# Fitting a minibinder to a protein adenylyltransferase

The target was a protein adenylyltransferase from Methanobacteriaceae, possibly a single domain of it. The site combined a helix bearing hydrophobic and charged side chains with a neighbouring strand and loops.

Target sequence: MESITSILNQEKIIFAYLHGSFLKENFRDIDLAIYLEKKLDKKEALHLEFEIESELENAIHFPVDVRILNHSPLSFRYNVFKEGTLLFSKDELTRSDFISLTMVMYHDFNFYRKRYMKEALGLEI

Starting binder, 65 residues: MSEVEEAREIIESLADDEKDEEEIDALESEGIELLEEALEDGEIQEAKAGRLLEKMITYAREARQ

Computed backbone of the complex, before any changes:
């Protein structure tokens, strides 16, 4: 973990989480979620994810999956914050604000989803 | 360049600008073949191949939209 934190300690990464399942089926990998200082477009984000994965895999000799939180699906972000483990943070205000926003948006989304499900289940004609 | 790095480049290409359906199909097919070869050669484990395949399918789907 110290090697992971050292490699992730770049100016553009504000905070990082360890998440997901370490023991899945036949294989194990390390799932990392990172939050960036600035927005990247789709190709830039994917390239950075692969670059960090490669650096980490070369250093620790174990499979790594990196995902950027800034524009990840709402359910993914919620699960990272609910079940993940904070590795480091350079800006606790930014992290707290992003968590709070994620929680508000997730619960608002669930409210509308639950109302739709009630109507789909024929609770009202 | 390793098979895995070639597959990563294909995924990055799928995340890039407009491509017609034939180009997307060709890239996806080549990428899948590279992942199968990397797995067979022992360059990557099944978990890693699965993760890369998921990304490939996702970006190919988005490119088709």
């Amino acid at each position: 973990m110290e090697s992971i934190t050292s490699i992730l300690n770049q100016e553009k990464i504000i905070f990082a989480y360890l998440h997901g399942s370490f023991l899945k089926e036949n294989f194990r990998d390390i799932d990392l979620a990172i939050y960036l200082e600035k927005k990247l477009d789709k190709k830039e984000a994917l390239h950075l994810e692969f670059e960090i994965e490669s650096e980490l895999e070369n250093a620790i000799h174990f499979p790594v999956d990196v995902r950027i939180l800034n524009h990840s699906p709402l359910s993914f972000r919620y699960n990272v914050f609910k079940e993940g483990t904070l590795l480091f943070s350079k800006d606790e205000l930014t992290r707290s604000d992003f968590i709070s926003l994620t929680m508000v948006m997730y619960h608002d989304f669930n409210f509308y989803r639950k109302r739709y499900m009630k109507e789909a289940l024929g609770l009202e004609i | 360049m390793s098979e895995v790095e070639e597959a990563r480049e294909i995924i990055e290409s799928l995340a890039d600008d407009e491509k017609d359906e034939e180009e997307i199909d060709a890239l996806e097919s080549e990428g899948i073949e590279l992942l199968e070869e990397a797995l067979e050669d022992g360059e990557i484990q099944e978990a890693k191949a699965g993760r890369l395949l998921e990304k490939m399918i996702t970006y190919a789907r988005e490119a088709r939209q």

The structures and effects below are a model's predictions, plausible but untested by experiment. Each trial made replacements in the binder and was compared with the reference, the best design up to that point.

## The target helix and its charged rim

Trial 1, E12Q in the binder's first helix, was predicted to be harmful. E12 had rested against target L46, H47 and F50, hydrogen bonding to H47. Glutamine keeps the shape and drops the charge, but the variant could not be placed reliably, leaving the cause unclear.

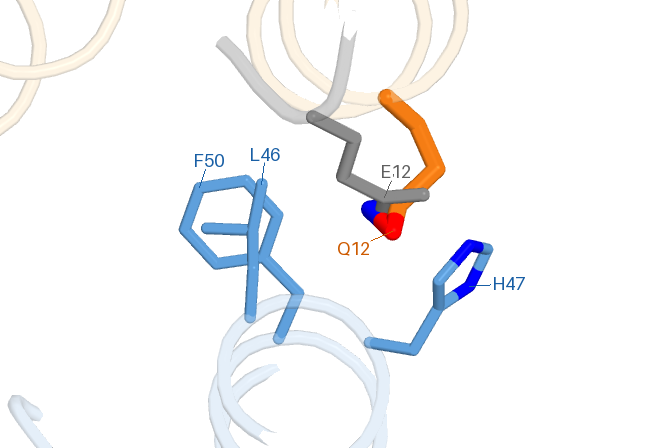
E12Q beside target L46, H47 and F50, with the old side chain gray, the new one orange and the target blue. Here and below, any dashes link polar atoms that lie close in one sampled model; a bond that most other predictions lack is treated as absent in the text.

In trial 2, A15P in the first helix with E46K and K55Q in the third scored below the reference, with an uncertain binding position. Binder A15 had touched target K42, while binder K55 had formed salt bridges with target E49 and E53. Proline can disrupt helices and glutamine cannot form salt bridges, so either may have contributed.

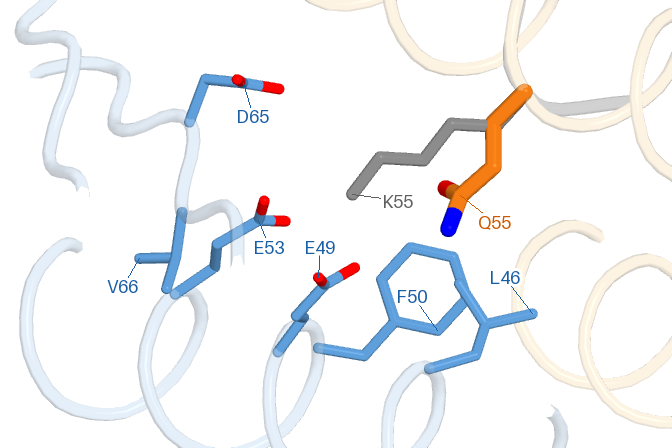
K55Q overlaid on the earlier pose, near target E49, F50 and E53.

Trial 3 combined K48E, R51L and K55A, and predicted binding was weaker. These third-helix residues had paired with target acids: K48 with E53 and E57, R51 with D29 and D31, and K55 with E49 and E53. No dependable pose emerged, plausibly because so much complementary charge was gone.

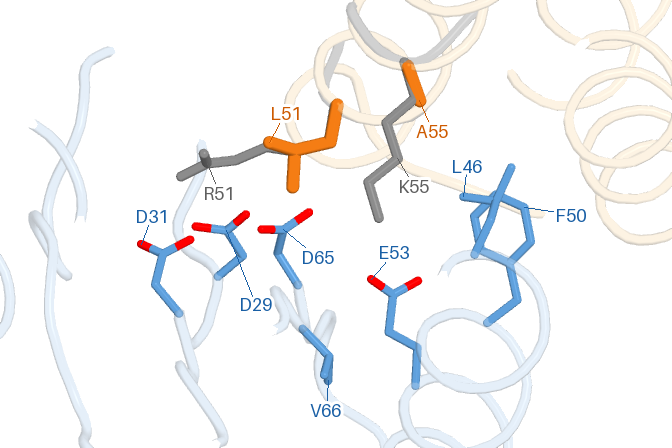
K55A and R51L overlaid on the earlier pose, near target D29, D31 and E53.

R8T, E12R and Y59F, in trial 4, were predicted to diminish binding. First-helix R8 had reached target F50 and E57, and third-helix Y59 had covered target K42 and L46. Threonine's short reach or the charge reversal at position 12 might have mattered, but the placement was too uncertain to say.

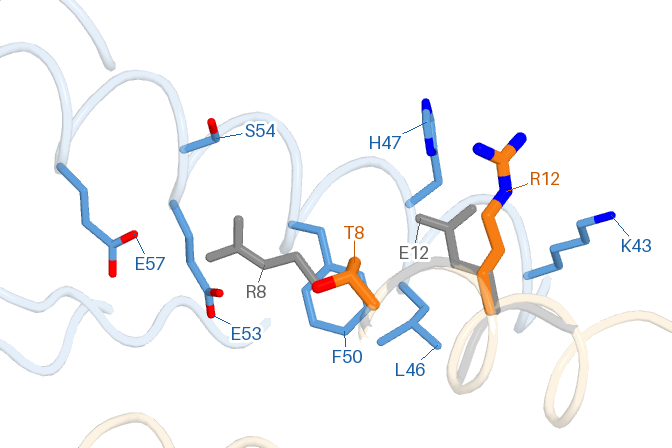
E12R and R8T overlaid on the earlier pose, near target H47, F50 and E57.

## The target loop and nearby surface

With G50D in trial 5, predicted binding was much stronger. The third-helix glycine had made no lasting contact, whereas aspartate formed a salt bridge with target R28, and binder A47 settled against target P63. The new charge pair probably anchored this edge of the interface. This design became the reference.

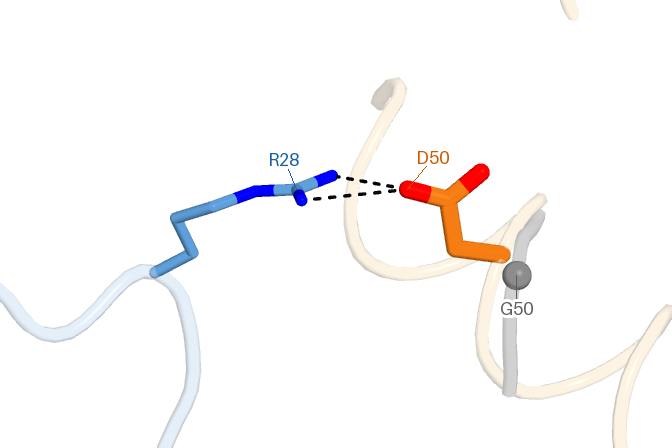
G50D beside target R28.

Trial 6 brought I11F, E46S and R51H, and scored far below the reference. First-helix I11 had nestled against target L46 and F50, while binder E46 only grazed target R28. Phenylalanine may have crowded the hydrophobic patch, and histidine would poorly mimic R51's salt bridges, but no reliable pose supported either idea.

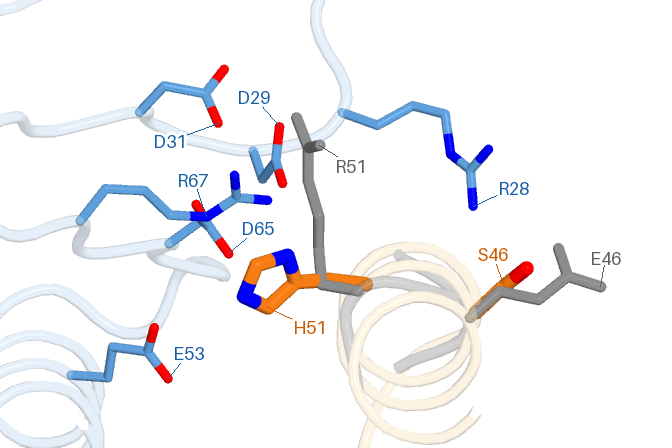
R51H and E46S overlaid on the earlier pose, near target R28, D29 and D31.

I11T, E12M and D50Y were predicted to be very harmful in trial 7. Binder T11 and M12 still touched target L46 and F50, but the hydrogen bond to target H47 disappeared. Tyrosine found no steady partner and gave up the bridge to target R28. Given trial 5, that loss was a likely contributor.

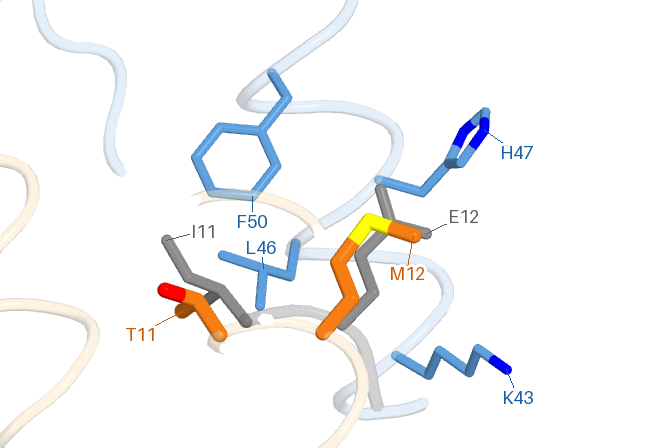
E12M and I11T against target K43, L46, H47 and F50.

Trial 8, with E23Q, R51I and E62D, was predicted to boost binding. Second-helix position 23 stayed out of contact, and third-helix D62 only brushed target K42, losing a salt bridge. I51 gave up arginine's bridges but lay against target D29 and D65, ending a close approach to positive target R67. That relief may have helped, though no replacement was tested alone. All three entered the reference.

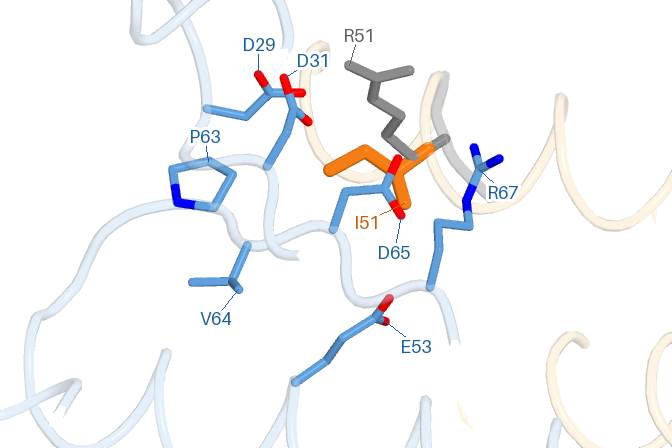
R51I among target D29, D31, D65 and R67.

## The target strand

Trial 9, E54R in the third helix, was predicted to be harmless, scoring about level with the reference, which stayed. Glutamate had paired with target R67 while sitting near the like charge of target D65. Arginine reversed the arrangement, apparently trading one attraction and repulsion for another.

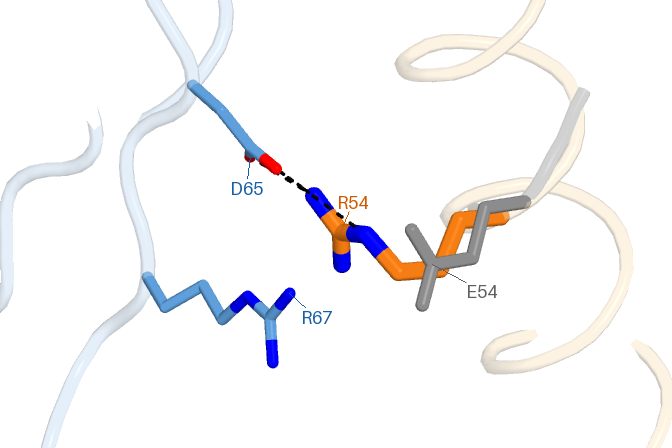
E54R beside target D65 and R67.

E54A scored below the reference in trial 10. Alanine scarcely reached target R67 and lost the salt bridge. Although binder K55 picked up target D65, the result suggested that a charged partner at position 54 was worth the accompanying repulsion.

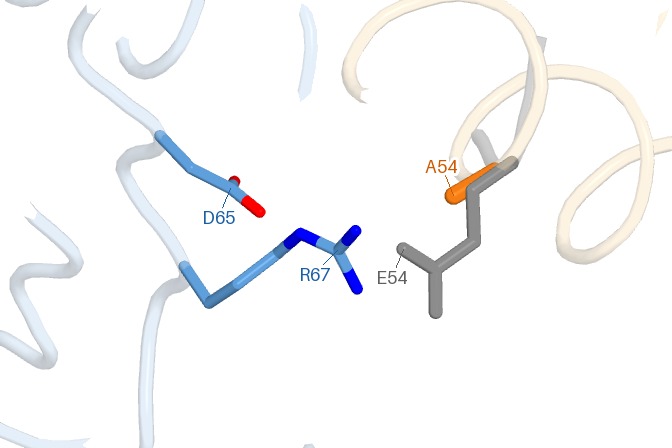
E54A beside target D65 and R67.

## Along the target helix

In trial 11, A15M was predicted to diminish binding sharply. Alanine had fitted against target K42 and K43. Methionine also reached target L46, but binder Y59 lost its contact with K42, suggesting too little room for a long side chain.

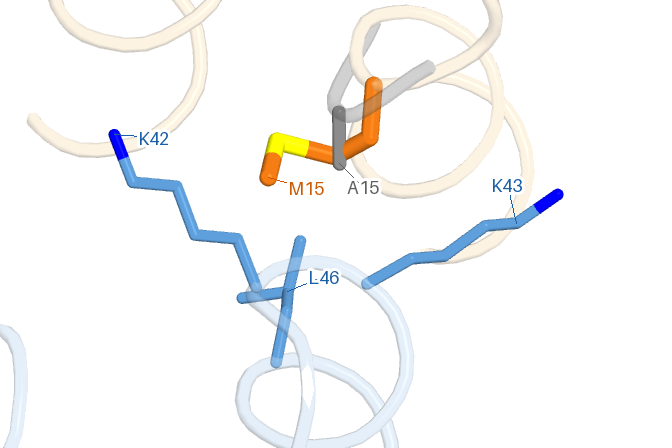
A15M against target K42, K43 and L46.

Predicted binding was also much weaker with R8M in trial 12. Methionine still lay on target F50 but could not keep arginine's hydrogen bond to target S54, and binder K48 lost its bond to the backbone of target V64. Position 8 seemed to need a polar tip as well as a long stem.

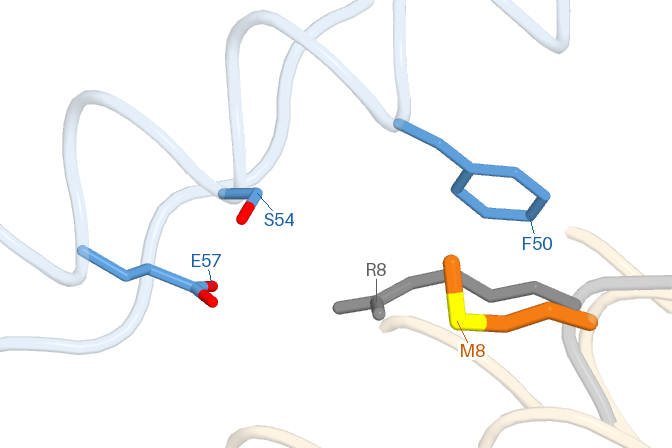
R8M near target F50, S54 and E57.

Trial 13 introduced E12L, D20T and E46Q, which together were predicted to be helpful. Leucine gave up the hydrogen bond to target H47 but lay across target K43, L46, H47 and F50, a largely nonpolar surface that plausibly suited it. Binder T20, in a loop, made no steady contact, and Q46 still only grazed target R28. Leucine's share could not be isolated, and all three were carried forward.

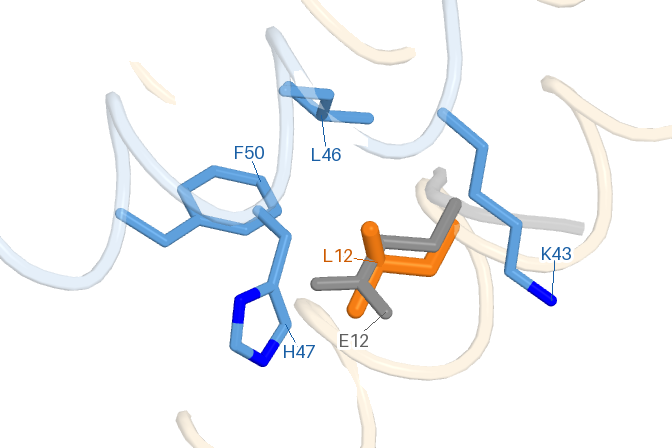
E12L against target K43, L46, H47 and F50.

## Across the strand and helix

K48H, E54W and K55R scored far below the reference in trial 14. Histidine hydrogen bonded to target E57 but lost lysine's salt bridges and its bond to the target V64 backbone. Tryptophan hardly touched target R67. Binder R55 kept its bridges and added one to target D65, which apparently could not offset the losses.

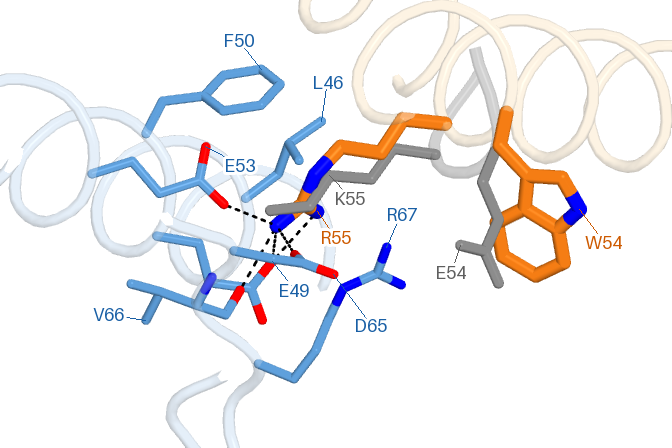
K55R and E54W near target E49, E53, D65 and R67.

Trial 15, E54L, was predicted to be very harmful. The salt bridge to target R67 vanished and leucine found no lasting contact, probably because this charged patch offered a hydrophobic side chain little.

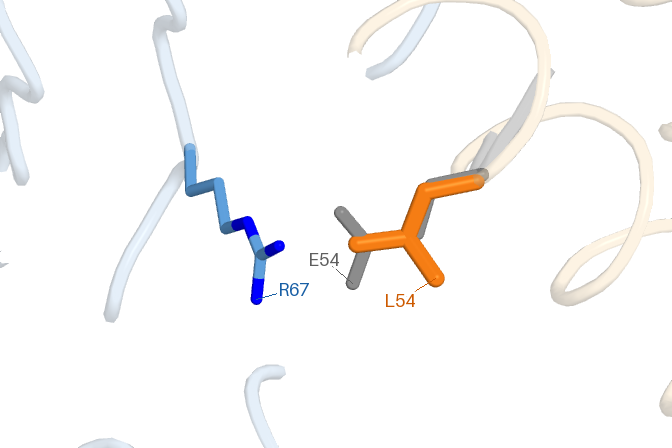
E54L near target R67.

For L12R, D16N and A47V in trial 16, predicted binding was far weaker, and the binder's position was unresolved. Binder L12 had covered the hydrophobic patch, loop residue D16 had paired with target K43, and A47 had fitted against target R28 and P63. Adding positive charge and removing negative charge near K43 may have been costly, as may valine's bulk.

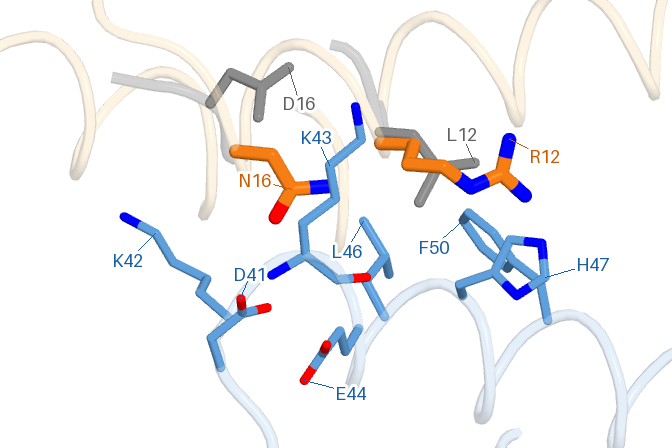
L12R and D16N overlaid on the earlier pose, near target K43, L46, H47 and F50.

E54I, in trial 17, was predicted to diminish binding greatly. Like leucine, isoleucine lost the pairing with target R67 and made no steady contact, again suggesting a preference for charge here.

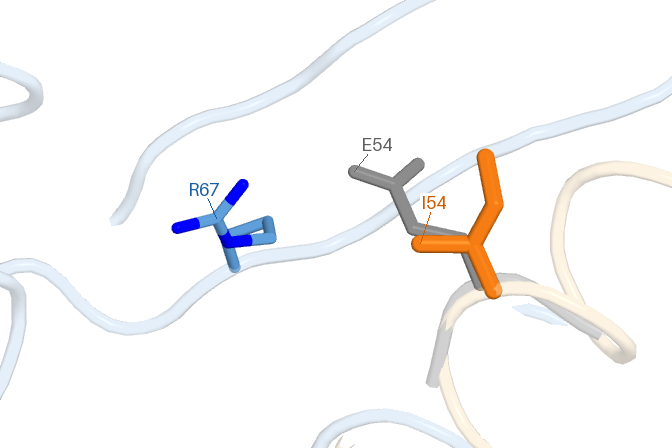
E54I near target R67.

## The whole interface

The best design came from trial 13 and carried E12L, D20T, E23Q, E46Q, G50D, R51I and E62D. It scored far above the start, with a confidently predicted interface.

Final sequence: MSEVEEAREIILSLADDEKTEEQIDALESEGIELLEEALEDGEIQQAKADILLEKMITYARDARQ

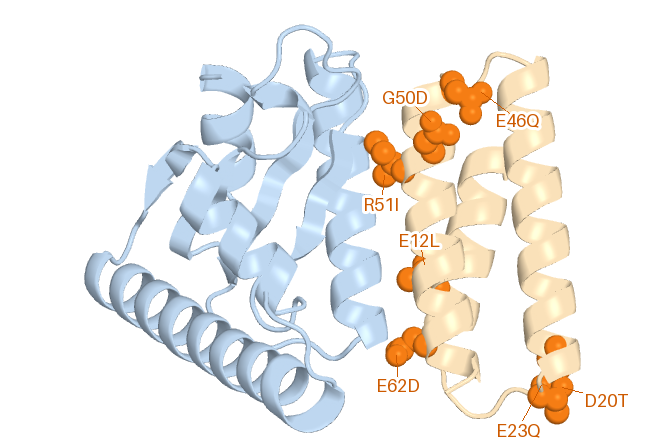
The final complex, with the target pale blue, the binder pale orange and side chains that differ from the start as orange spheres.

The predictions favored a nonpolar centre, with binder I11, L12, L52 and Y59 covering target L46 and F50. Binder position 15 did better small, and position 8 favored arginine, which both lay on target F50 and bonded to target S54.

Around that centre, the predictions favored matched charges. The clearest cases were binder D50 facing target R28 and a charged residue at binder position 54, either glutamate for target R67 or arginine for target D65. The best design also kept binder D16 against target K43, and binder K48 and K55 against target E49, E53 and E57, though these were only changed in combinations. Isoleucine was accommodated at binder position 51.

The replacements to avoid, by these predictions, were methionine at binder position 8 or 15, nonpolar residues at 54, and combinations that stripped the charges from 48 and 55.